The binder covers a surface of the co-chaperonin GroES made mostly of strands and loops, taking in the target's N-terminal stretch and two segments near its C-terminus.

Target sequence: MAKRLIPSLNRVLIEKIVPPSKTNSGILLPEKTTKLNTGKVVAVGPGAHSRDGKLIPVSVKEGETVLLPEYGGTEVKLGDKEYHLFRDEDILGTLHD

Starting minibinder, 94 residues: SPYLRLAARGASLEIQERMTQRLADLGYVLVFLVDDDEIADAMVVAPADESEAAKQEFANRFAKGSRAARELVAWLRREFPDVEIEPKPDDDDQ

Predicted starting complex, target first:
């Protein structure tokens, strides 16, 4: 019924979060939104095998918000949406409340 | 563009796994778009090396209409004949 994206190996598909140009109060702020590098995990690959042959799964899960490096990843367009493909090891961490 | 977008209709999970391994051996990673039965409809091919140099090299080699892109599609069709492999049309998908 719903279509799904499945990255291969240790890749994680991310939809970057673009901060709003306004505060919750509605005041328009100067544009400085491009330095915040967070995203929502849309899909995860099964992981990659170590030199010992052991499967090392990705460290993040669908739906989590993650912190991303300023550079890196590969921008890909699928179904008119823009995603970013990252290696699991390049994701800086998860963000929790 | 540092990725190639293809139709890949009919690839079962077993075929997706074989494609993944074969393309990984060539230095590529995949993203599949699948339906509820986990049958693929489309895929993205991207360089496994995410350095800016490797992405640029991929983009140059697989530029729109390139021989490399056509050769990859032909190879995929030969190796996976039960899957309908087609390049995504330029601007016609937009």

All structures here, and all verdicts on whether a change helps, harms or spares binding, come from computation rather than measurement. Each mutant is made from and compared with the reference, the best design so far. Residues belong to the binder unless identified as the target's.

Is L30I/E50V predicted to strengthen or weaken the complex?

Prediction: It weakens it greatly. In the reference, L30 hydrogen-bonds through its backbone to target S8, while loop residue E50 forms a salt bridge with target R11. The mutant cannot be placed reliably, and neither change can be blamed separately.

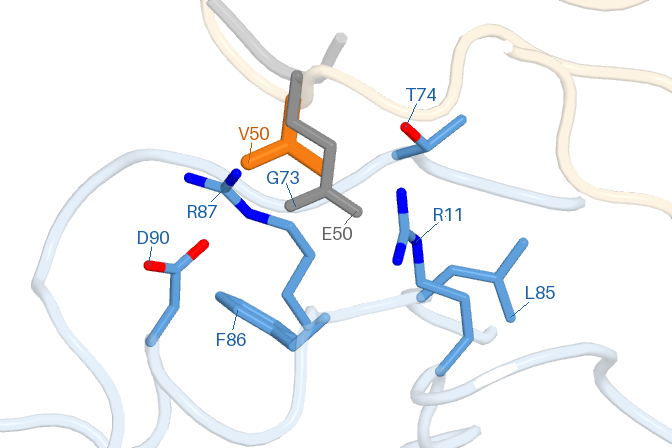
E50V, with the old side chain gray, the new one orange and target residues, including R11, F86 and R87, blue. Throughout, dashed lines are the polar contacts of just the one model drawn; the discussion ignores those that don't recur across predictions.

Should we expect P2A/A24F to leave the target more firmly bound?

Prediction: Yes, more firmly, and this mutant becomes the reference. In the first helix, F24 rests against target L9, which alanine hardly reached, while loop position 2 loosens its contact with target T74. Burying the leucine plausibly helps, though the changes are not tested apart.

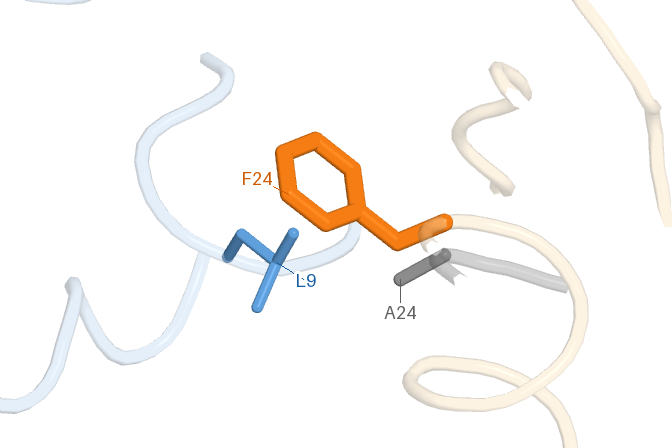
A24F beside target L9.

Where does R5Q/F32I stand against the reference in predicted binding?

Prediction: Level with it, so neither change is kept. In the first strand, position 5 loses a hydrogen bond to the backbone of target K77. In the second, I32 keeps its backbone bond to target I6 and adds packing there, perhaps offsetting the loss.

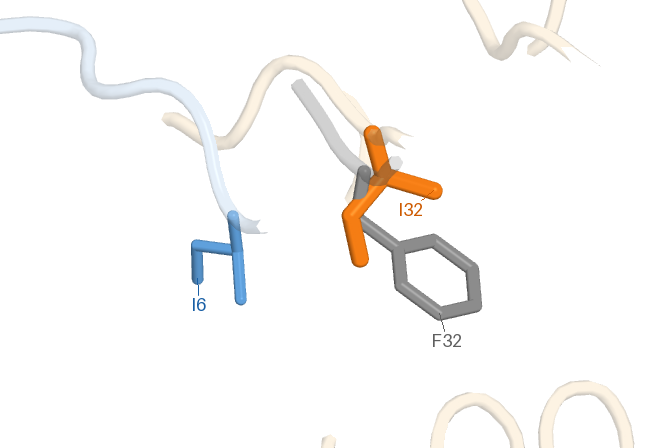
F32I beside target I6.

Does E50R make the modelled binder stickier?

Prediction: No, far less sticky. E50 lies against target R87 and near target D90, and arginine leaves no dependable bound arrangement. Although a positive charge might suit that aspartate, repulsion from target R11 and R87 probably matters more.

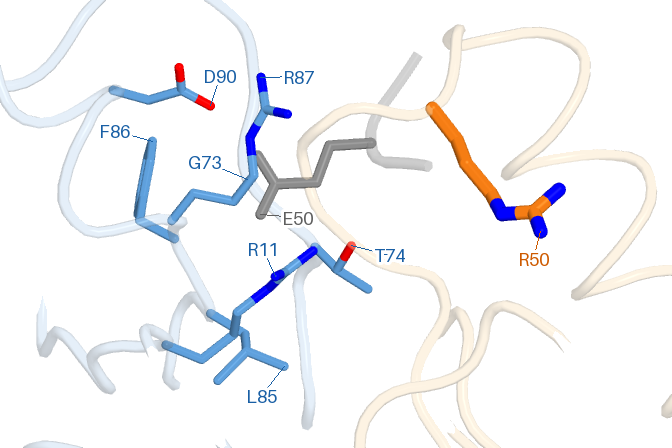
E50R laid onto the earlier design's pose, near target R11, R87 and D90.

Does D36L give a better or a worse predicted binder?

Prediction: Neither; it stays comparable, and the reference stands. The loop aspartate only grazes target M1 and A2, whereas leucine settles against the methionine. Contact with a chain end, often mobile, may be worth little.

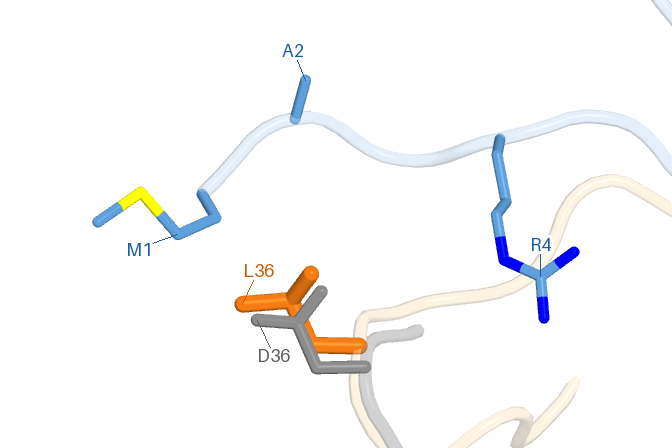
D36L with target M1, A2 and R4.

Does R5Y/E50L strengthen or weaken the computed complex?

Prediction: It weakens it severely. The change removes the arginine that bonds to target K77 and the glutamate beside target R87, and the new contacts cannot be trusted. Losing the acid fits the earlier results at position 50, but R5Y may contribute.

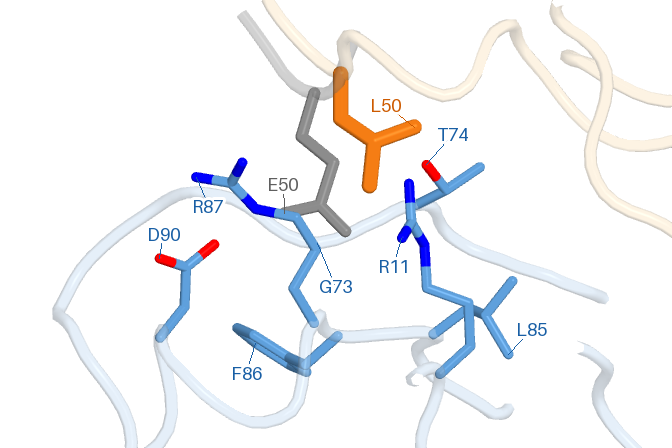
E50L among target R11, F86, R87 and D90.

Is the target expected to be held more firmly with K55L?

Prediction: No, less firmly. K55, in the second helix, hydrogen-bonds to the backbone of target G73 and leans on target T74. Leucine preserves only the packing, suggesting that lysine's charged tip is useful here.

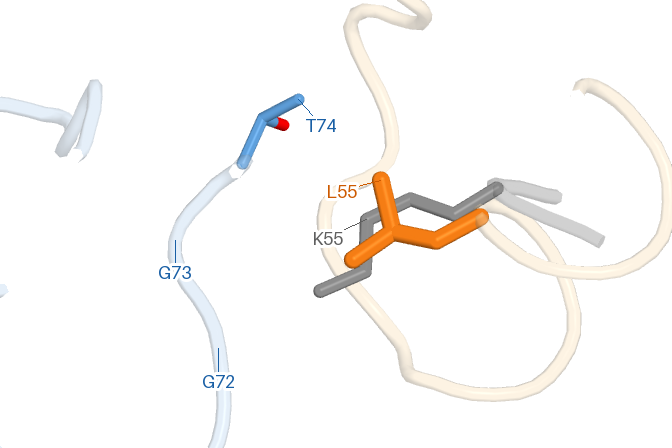
K55L near target G72, G73 and T74.

Where does L30A/L33A fall relative to the reference in modelled binding?

Prediction: Level with it, and the reference stays. Alanine at second-strand position 30 retains the hydrogen bonds to target S8, which use the binder's backbone. A33 gives up most contact with target K3 and L5 at little apparent cost, while V44 gains packing against target V76.

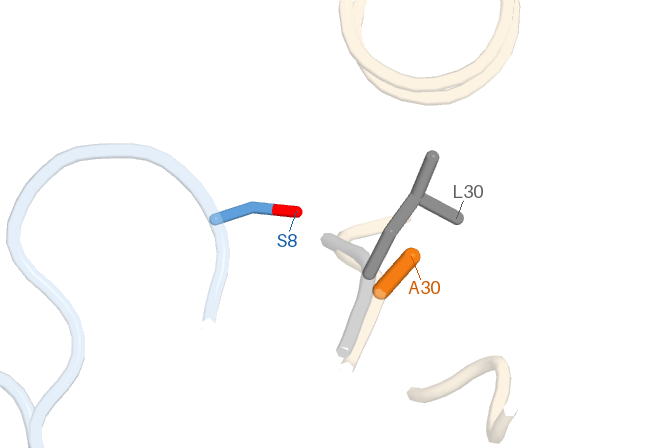
L30A beside target S8.

Is V29A/D41S predicted to make the binder stickier?

Prediction: No, much less sticky. In the reference, second-strand V29 contacts target R11, and third-strand D41 forms a salt bridge with target K3. Trimming one and neutralizing the other could each do harm, but the mutant's placement is too uncertain to say.

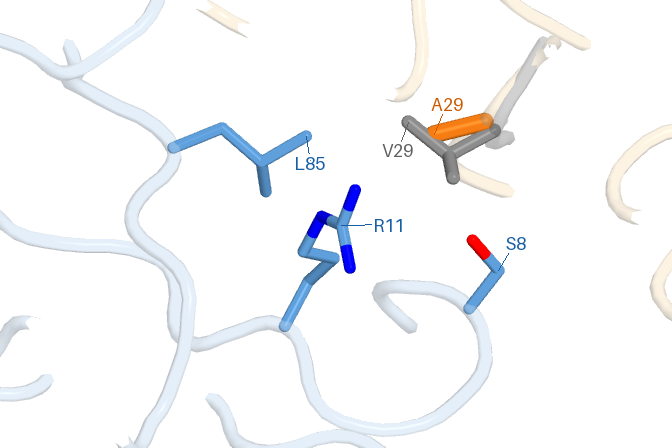
V29A with target S8, R11 and L85.

Should D41E/V44F be expected to yield a better or a worse binder?

Prediction: A better binder, which becomes the reference. On the third strand, E41 keeps the salt bridge to target K3 and adds packing, while F44 presses on target L5 and V76, where valine made only light contact nearby. L33 also gains contact with target R4 and L78. Longer side chains seem to fill the interface better, though the credit cannot be divided.

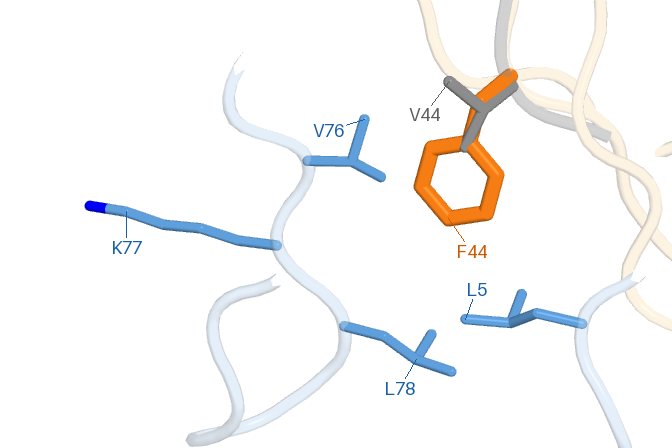
V44F among target L5, V76, K77 and L78.

Does T20Q/E41K leave the target more firmly bound in the model?

Prediction: No, less firmly. In the first helix, Q20 keeps threonine's contact with target S8 but loses target L9. K41 forfeits the salt bridge to target K3 and merely brushes target M1. Charge reversal is a likely cause, although both changes remove contacts.

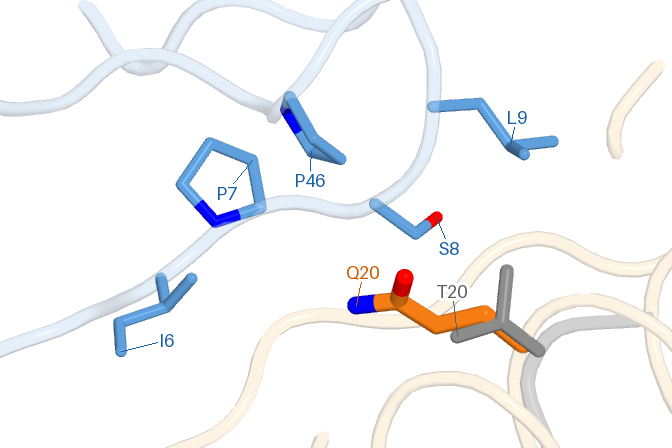
T20Q near target P7, S8 and L9.

How does L30Y/D36L compare with the reference in computed binding?

Prediction: Far behind it. Y30 adds packing against target S8 and L36 against target A2, but T20 loses target S8, and L33 and E38 lose their contacts with target R4. Since D36L was neutral in an earlier reference, suspicion falls on the bulky tyrosine.

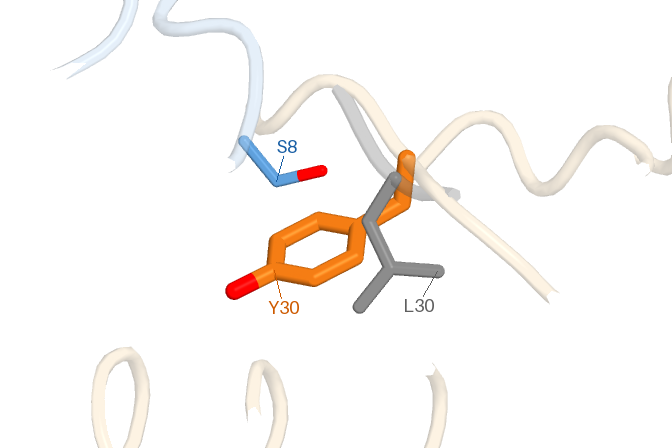
L30Y beside target S8.

Is V29Q/E50Q expected to make the binder stickier?

Prediction: No, far less sticky. Q29 trades packing on target R11 for hydrogen bonds to target R11 and T74. Q50 also bonds to that threonine and leaves target R87, while contacts with target R4 are lost elsewhere. Even a glutamate-sized amide may be unable to replace the charge, though V29Q clouds the comparison.

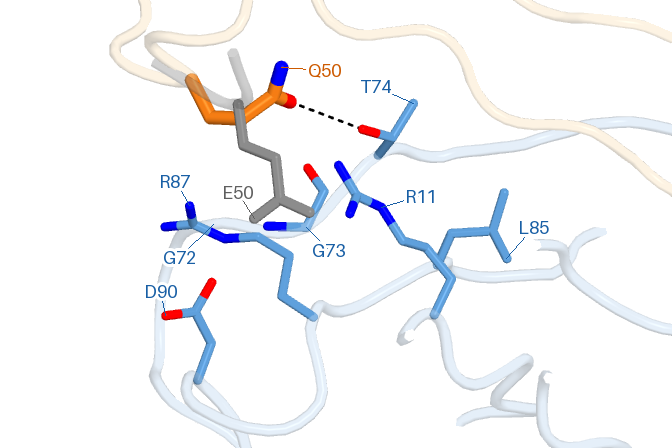
E50Q among target R11, T74, R87 and D90.

Is L30F predicted to strengthen or weaken the complex?

Prediction: It weakens it sharply. Like tyrosine, phenylalanine keeps the backbone bonds and adds packing at target S8, while T20 loses that serine. L33 also loses target R4, and F44 target L5. This single change suggests that a ring here disturbs the surrounding fit.

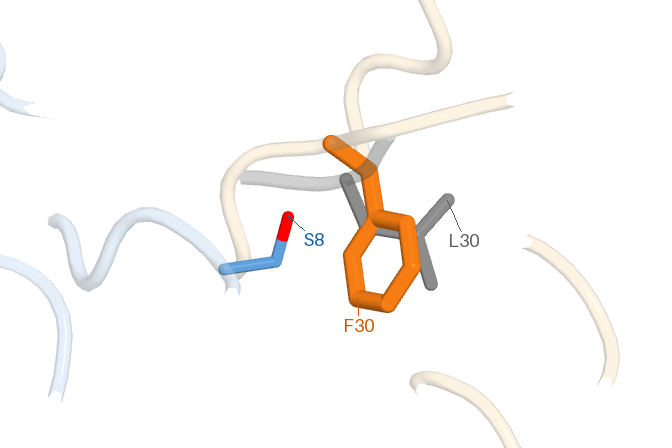
L30F beside target S8.

Should we expect a firmer hold on the target from R5Q/D35Y?

Prediction: No, about as firm, so neither change is kept. Position 5 remains marginal, while second-strand Y35 reaches target M1 and K3, where aspartate only skimmed target A2. The salt bridge to target R4 passes from E38 to D37, and V34 loses its packing there, so gains and losses may cancel.

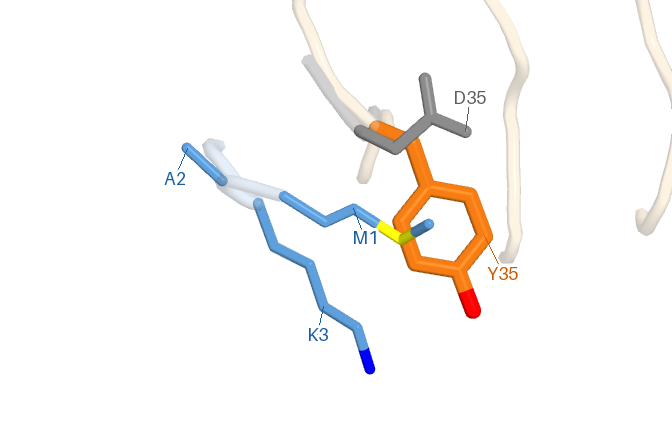
D35Y with target M1, A2 and K3.

Where does L33F/K55Y stand against the reference in predicted binding?

Prediction: Far behind it. F33 touches the same target residues as leucine, and Y55 keeps the bond to target G73 while adding hydrogen bonds to target T74. The contacts do not explain this result, and neither change is tested alone.

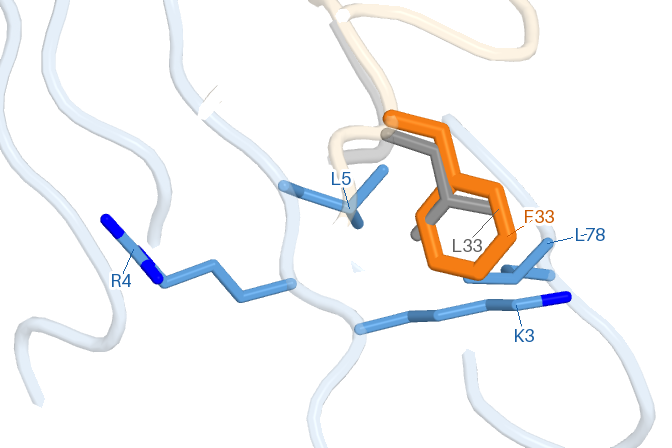
L33F among target K3, R4, L5 and L78.

Does A46V make the modelled binder stickier?

Prediction: Yes, stickier, and the change is carried forward. On the third strand, alanine scarcely reaches target T74, whereas valine nestles against target T74 and L85. Filling this small space apparently outweighs the contacts that L33 and E38 lose with target R4.

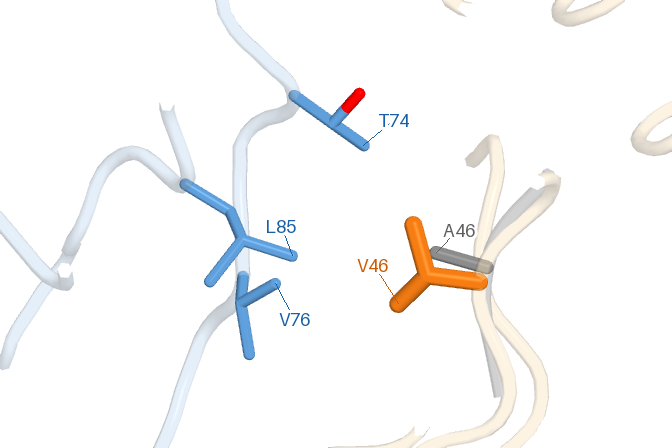
A46V with target T74, V76 and L85.

Does D36E/K88L give a better or a worse predicted binder?

Prediction: Neither; it stays comparable and is not adopted. Position 36 exchanges a backbone bond with target A2 for packing on target M1, and E38 regains its salt bridge to target R4. Position 88 has no lasting contact with the target in either form.

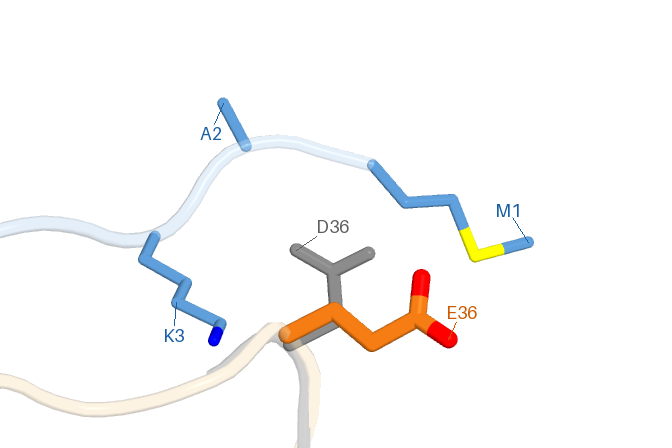
D36E near target M1, A2 and K3.

Does L30P/E50D strengthen or weaken the computed complex?

Prediction: It does neither, and the reference is unchanged. Proline, lacking an amide hydrogen, loses the backbone pairing with target S8 but keeps another hydrogen bond and packs there. D50 forms a salt bridge with target R87 in place of glutamate's with target R11, supporting the idea that negative charge is what matters.

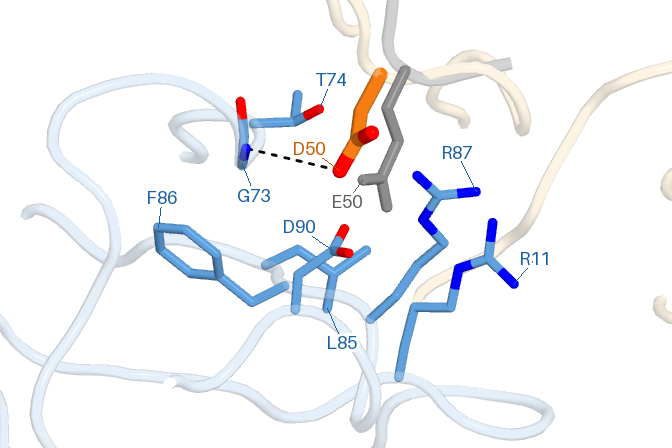
E50D among target R11, G73, R87 and D90.

The best design overall carries P2A/A24F/D41E/V44F/A46V. It is predicted to bind far better than the start, and its interface is modelled with confidence.

Final sequence: SAYLRLAARGASLEIQERMTQRLFDLGYVLVFLVDDDEIAEAMFVVPADESEAAKQEFANRFAKGSRAARELVAWLRREFPDVEIEPKPDDDDQ

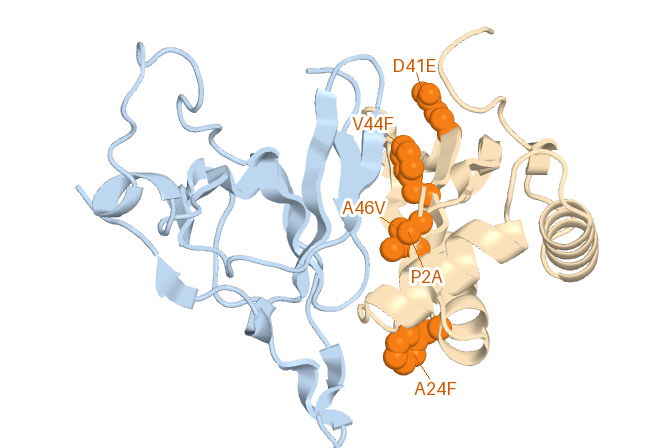
The whole final complex, with the target pale blue, the binder pale orange and side chains that differ from the start as orange spheres.

The predictions favor a binder whose second strand pairs, through the backbone of positions 30, 32 and 34, with target S8, I6 and R4. Around it they favor hydrophobic side chains: valine at 46 against target T74 and L85, phenylalanine at 44 against target L5 and V76, and phenylalanine at 24 against target L9. Of these, only valine's benefit is shown in isolation. The preferred charges are an acid at 50 near target R11 and R87, an acid at 41 facing target K3, and lysine at 55 beside target G73.

They argue against aromatic rings at 30, leucine at 55, and neutral or positive residues at 50 and, less certainly, at 41. Extra packing on the target's first residues brings no predicted gain.